# Reading the interface of a minibinder for a UPF0301 protein

The starting design is a 63-residue minibinder, modelled against UPF0301 protein B1A74_07965 from Thioalkalivibrio, or possibly one domain of it. Nothing here rests on measurement: every structure and every effect on binding is a prediction.

Target sequence: MDTASSGTLESSLRDQFLIAMPSLNDGLFSHAVAYMCEHDAEGALGLVINQPTELTLRDLLQHVELEPADDLPELPVFRGGPVQPEHGFVLHSSEQQWRATQPLTDQVSLTTSRDILEAINAGNGPARVLITLGHAGWGPGQLESELGENAWLTAPSDTGILFETPPAERWSRAAELIGIDVNLISSASGHA

Starting design: MPLVKKETKLDEEEFEEILKNVVQFIPFGEDYVLVLARINGRIRIYSVSKEIYEELKKKYESQ

The binder's N-terminal tail lies along the target, making backbone hydrogen bonds to the target's Glu86, Gly88 and Thr112. The binder's three strands face a target loop containing Thr53, Glu54 and Leu55, and a helix containing Asp59, Leu60 and His63. Each candidate makes a single substitution in the current lead, the best design so far, which at first is the starting design.

## The tail and the surface around the target's Leu133

Q: The binder's Pro2, in the tail, rests against the target's His87. Would P2W be a gain or a loss for binding?

A: A predicted loss. The candidate has no reliable bound arrangement, so its contacts are uncertain. Proline restricts the backbone, and a large, freely rotating indole may leave the tail less well organized.

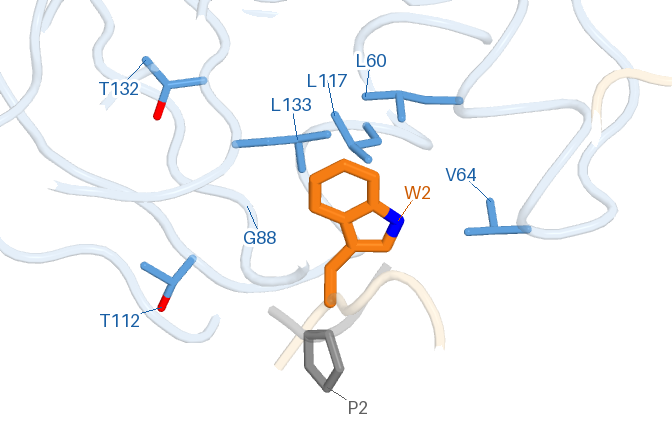
P2W with the old side chain in gray, the new one in orange and target residues in blue, including Gly88, Thr112 and Leu117. These views use one predicted model apiece and draw its polar contacts as dashes; the discussion ignores those that don't recur across predictions.

Q: The binder's Leu34, on the second strand, only grazes the target's Pro85 and Leu133. Does L34N gain or lose affinity compared with the current lead?

A: It loses predicted affinity, and its placement becomes uncertain. A polar amide probably suits these nonpolar neighbours poorly, even where contact is light.

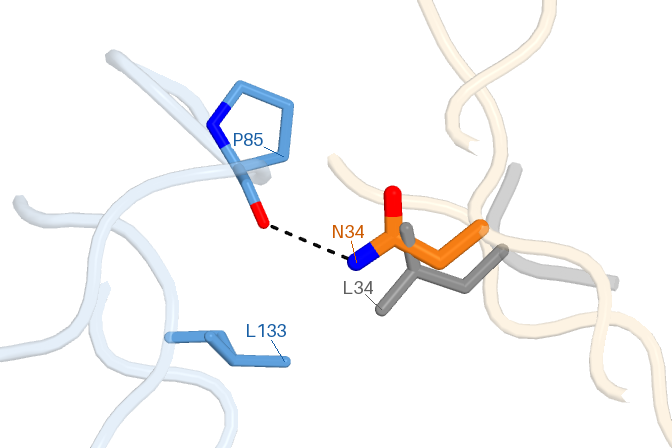
L34N beside the target's Pro85 and Leu133.

Q: Could L34A, which trims that same lightly touching leucine to a methyl group, boost binding?

A: No, binding is predicted to fall, again without a trustworthy fit. Alanine is nonpolar, so polarity cannot be the whole story. Leucine's bulk may support the binder's own structure or fill the edge of the interface.

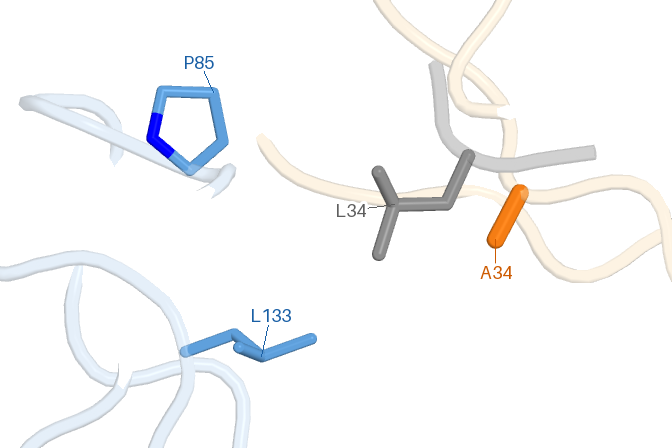
L34A with the target's Pro85 and Leu133.

Q: The binder's Leu3 nestles among the target's Leu60, Gly88, Leu117 and Leu133, while its backbone hydrogen-bonds to His63 and Glu86. Is L3Y a gain or a loss?

A: A predicted loss, with no dependable binding geometry. This leucine-lined pocket seems to suit a compact aliphatic group better than a rigid ring tipped with a hydroxyl.

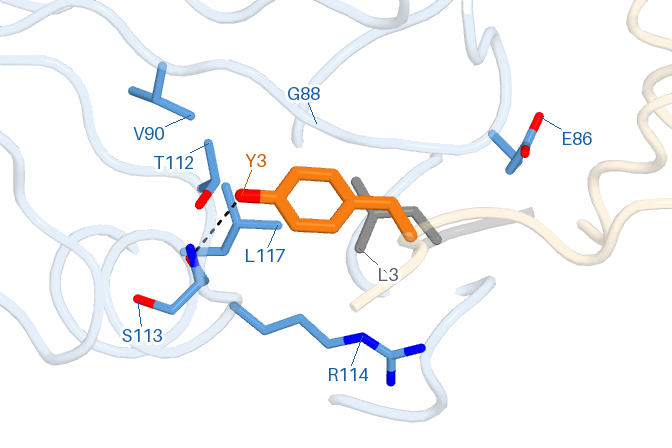
L3Y amid target residues including Glu86, Gly88, Val90 and Leu117.

Q: The binder's Phe28, in the loop after the first strand, contacts the target's Arg79, Pro85 and Leu133. What does F28V do to affinity?

A: It lowers predicted affinity and leaves the docking in doubt. An aromatic ring offers a broad face to arginine and proline, and valine is probably too short to span them.

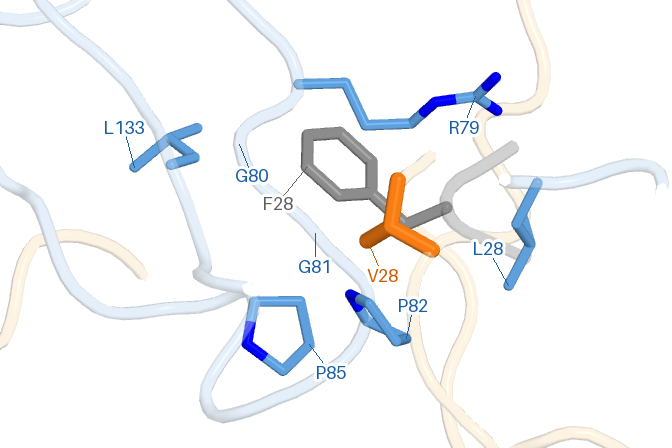
F28V near target residues including Arg79, Pro82, Pro85 and Leu133.

Q: Could L3M improve on the binder's Leu3 in its pocket among the target's Leu60, Leu117 and Leu133?

A: No, it is expected to reduce binding, and no clear placement emerges. Methionine is hydrophobic but unbranched and more flexible. Together with the tyrosine result, this suggests that the pocket favors leucine's particular shape.

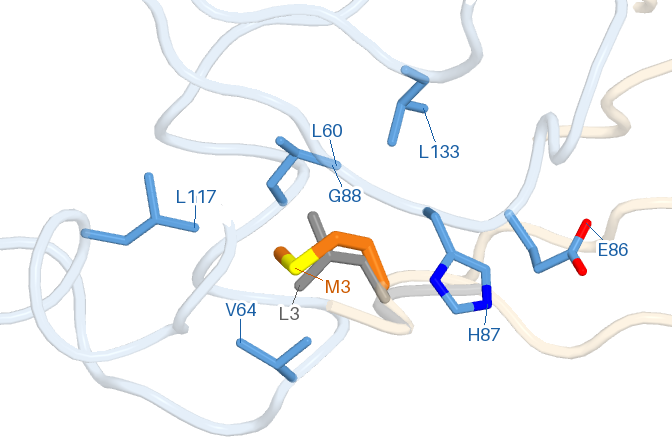
L3M among target residues including Leu60, Val64, Leu117 and Leu133.

## The third strand and the target's His63 helix

Q: The binder's Ile45, on the third strand, lies against the target's Leu55, Leu60 and His63, and its backbone hydrogen-bonds to His63. Would I45E be a gain or a loss?

A: A large predicted loss, with no credible bound arrangement. A carboxylate would probably have to shed water beside two leucines, and the target's nearby Asp59 could repel it.

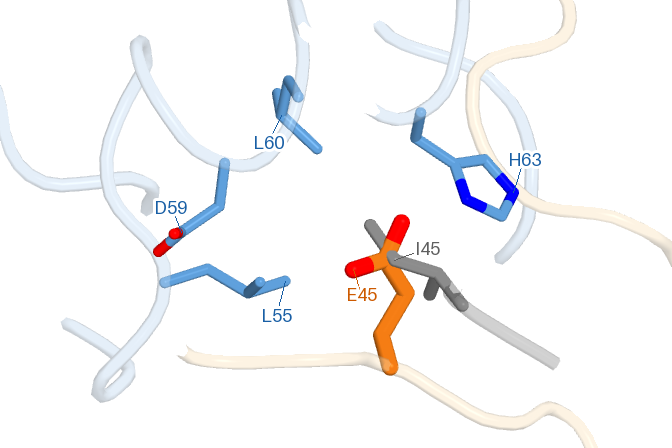
I45E facing the target's Leu55, Asp59, Leu60 and His63.

Q: Further along that strand, the binder's Ser47 just brushes the target's Pro85 and Glu86. Does S47N gain or lose affinity?

A: Neither; predicted affinity is about the same, and the current lead stays. Asn47 only brushes Glu86. Elsewhere, the binder's Gln24 gains a hydrogen bond to the target's Glu54 backbone, and Phe28 reaches the target's Gly81 and Pro82. The binder's Met1 leaves the target's Arg114, and Ile45 loses its hydrogen bond to His63. These shifts may cancel, and this peripheral site seems to accept either small polar residue.

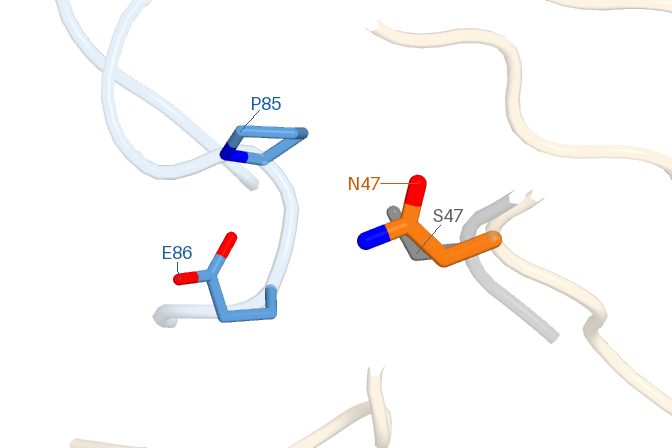
S47N next to the target's Pro85 and Glu86.

Q: Could I45N boost binding by putting a neutral amide where the binder's Ile45 meets the target's Leu55, Leu60 and His63?

A: No, predicted binding drops sharply, and the candidate cannot be placed reliably. Since asparagine has no charge, both results here point toward a patch that disfavors polar side chains.

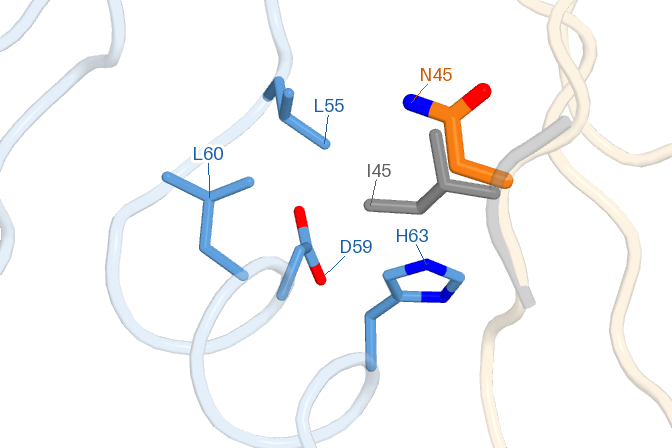
I45N laid onto the earlier design's pose, with the target's Leu55, Asp59, Leu60 and His63.

## Around the target's Glu54, Glu86 and Pro85

Q: The binder's Gln24, on the first strand, lies against the target's Glu54. Is Q24R a gain or a loss?

A: A predicted loss, with an uncertain fit. Arginine could in principle pair with glutamate, but opposite charges do not guarantee a usable geometry. Glutamine's length and amide may matter more.

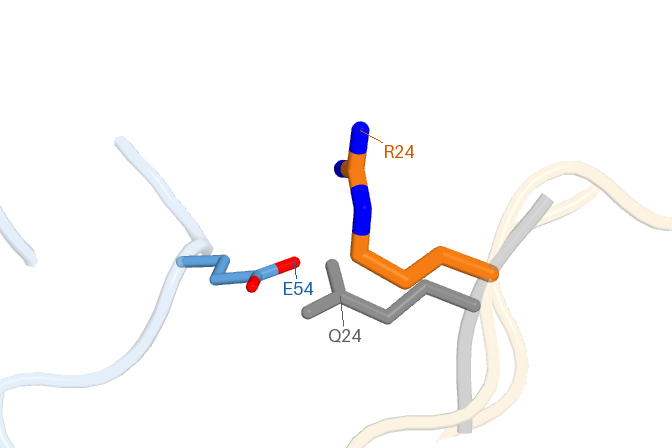
Q24R beside the target's Glu54.

Q: The binder's Val4 touches the target's Glu86, and their backbones share a hydrogen bond. Does V4N raise or lower affinity?

A: It lowers predicted affinity, and the bound geometry is unresolved. Asparagine can still form backbone bonds, but valine's branching near the backbone favors an extended chain and may hold the tail in position.

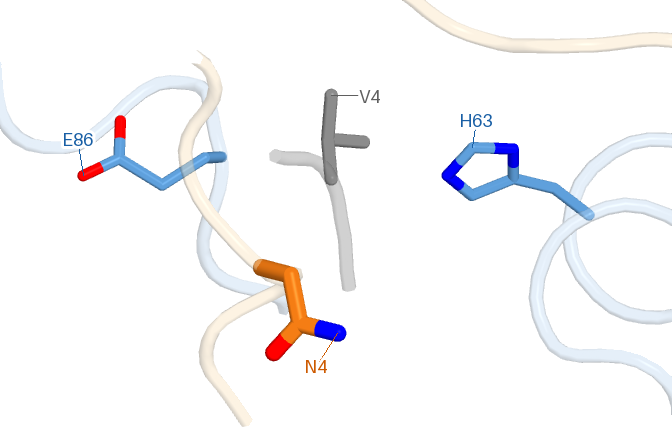
V4N laid onto the earlier design's pose, with the target's His63 and Glu86.

Q: The binder's Leu34 barely reaches the target's Pro85 and Leu133. Could the larger side chain of L34Y boost binding?

A: No, it is predicted to weaken binding, and no convincing placement results. Polar, smaller and larger replacements all fall short, suggesting that leucine's size and shape matter more than its faint contacts imply.

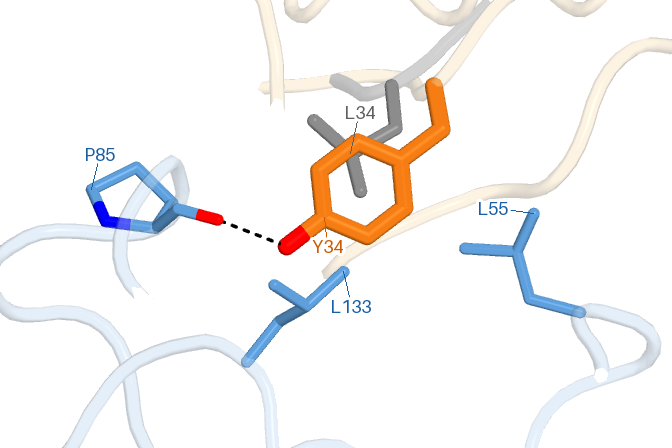
L34Y with the target's Leu55, Pro85 and Leu133.

## The strands and tail near the target's Leu55 and His63

Q: Would I45P be a gain or a loss, given the binder's Ile45 contacts with the target's Leu55, Leu60 and His63 and its backbone bond to His63?

A: A large predicted gain, and this candidate becomes the current lead. Pro45 keeps Leu55 and His63 but gives up Leu60. Neither it nor the binder's Leu3 now hydrogen-bonds to His63. The binder's Val4, Lys6 and Val23 gain packing against the target's Leu133, Glu86 and Glu54, respectively.

Unlike glutamate and asparagine, proline keeps the site nonpolar, and its compact, rigid ring may let the binder settle more favorably. The contacts alone do not explain the size of the gain.

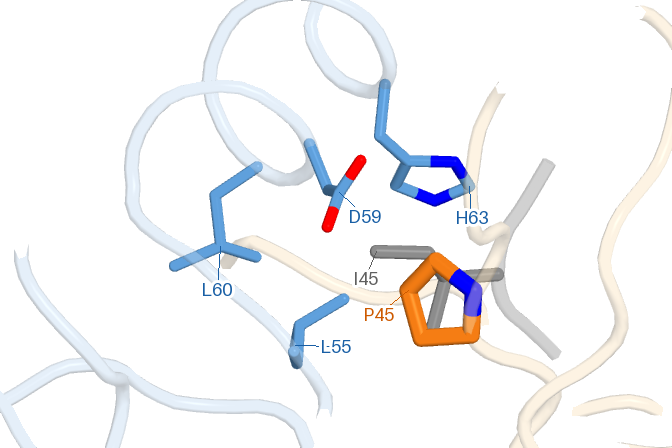
I45P against the target's Leu55, Asp59, Leu60 and His63.

Q: In the current lead, which now carries I45P, the binder's Lys5 in the tail scarcely touches the target's His63. Does K5V gain or lose affinity?

A: It loses a great deal of predicted affinity, and its placement is unreliable. So faint a contact does not account for this. Lysine's charge or reach may help position the tail.

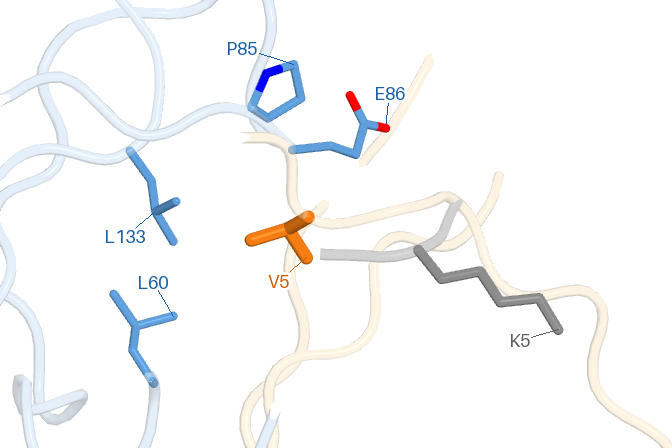
K5V laid onto the earlier design's pose, with the target's Leu60, Pro85, Glu86 and Leu133.

Q: In the current lead, the binder's Gln24 both touches the target's Glu54 and hydrogen-bonds to its backbone. Could Q24M boost binding?

A: No, predicted binding falls steeply, with no dependable fit. Methionine is similar in size but cannot donate that hydrogen bond. As arginine also fares poorly, the site probably favors a neutral amide at glutamine's reach.

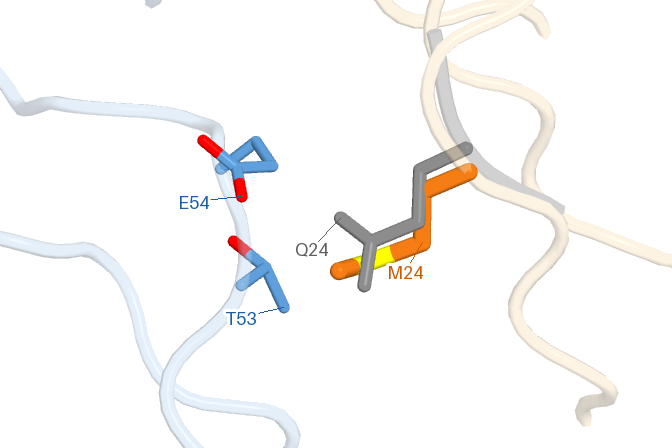
Q24M near the target's Thr53 and Glu54.

Q: The binder's Ile43, on the third strand, contacts the target's Glu54, Leu55 and Asp59, with a backbone hydrogen bond to Asp59. Is I43V a gain or a loss?

A: A predicted gain, making this candidate the current lead. Val43 lets go of Glu54 but keeps Leu55, Asp59 and the hydrogen bond. The binder's Phe28 now meets the target's Leu28, and Leu34 presses against the target's Leu133, while the binder's Pro27 loses its backbone bond to the target's Arg79. Dropping one carbon while keeping a branched, strand-friendly shape may allow a snugger nonpolar fit.

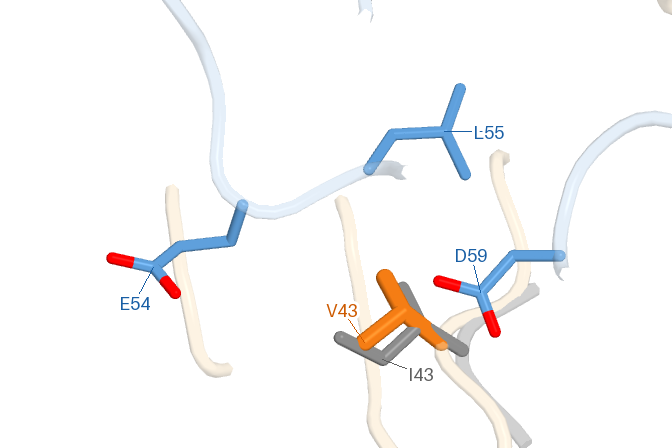
I43V with the target's Glu54, Leu55 and Asp59.

Q: With I45P and I43V in place, the binder's Val4 contacts the target's Glu86 and Leu133 and keeps its backbone bond to Glu86. Does V4L gain or lose affinity?

A: It loses predicted affinity, so the current lead stays. Leu4 retains those interactions and adds the target's His63, and the binder's Pro27 regains its bond to Arg79. However, the binder's Phe28 and Leu34 lose their packing on the target's Leu28 and Leu133, respectively. The longer side chain may shift the binder, and like asparagine, leucine lacks valine's branching near the backbone.

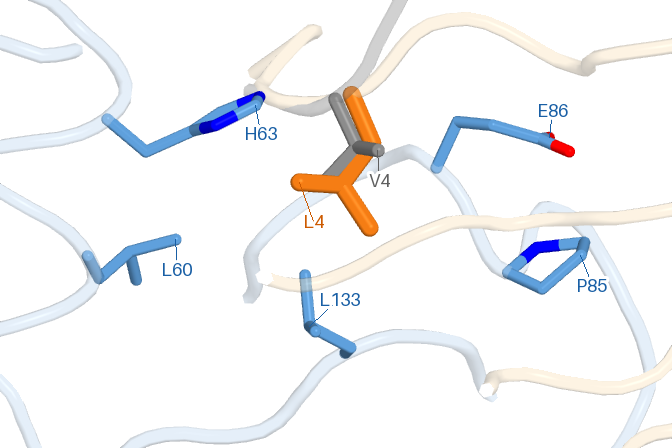
V4L among the target's Leu60, His63, Pro85, Glu86 and Leu133.

## What the target favors

The best design overall carries I43V and I45P. It is predicted to bind far better than the starting design, with a confidently modelled interface.

Final design: MPLVKKETKLDEEEFEEILKNVVQFIPFGEDYVLVLARINGRVRPYSVSKEIYEELKKKYESQ

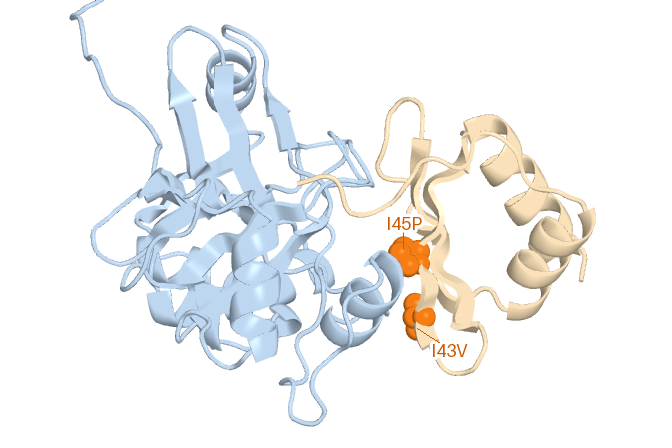
The whole final complex, with the target in pale blue, the binder in pale orange and the side chains that differ from the start as orange spheres.

The predictions favor an extended binder tail that pairs with the target's backbone through Met1, Leu3 and Val4, although Met1 itself is untested. They prefer proline at binder position 2, leucine at 3 for the hydrophobic pocket, and valine at 4.

On the binder's third strand, they favor compact nonpolar residues, Val43 and Pro45, against the target's Leu55 and the helix carrying Asp59 and His63. The binder's Gln24 supplies an amide for the target's Glu54 backbone, and Phe28 offers an aromatic face to the loop around the target's Arg79. The binder's Leu34 and Lys5 are worth keeping even where their contacts look slight, while position 47 accepts serine or asparagine.

Above all, the predictions argue against polar or charged side chains at binder position 45, methionine at 24 and valine at 5. They also discourage shrinking Phe28 or adding bulk at positions 2, 3, 4 and 34.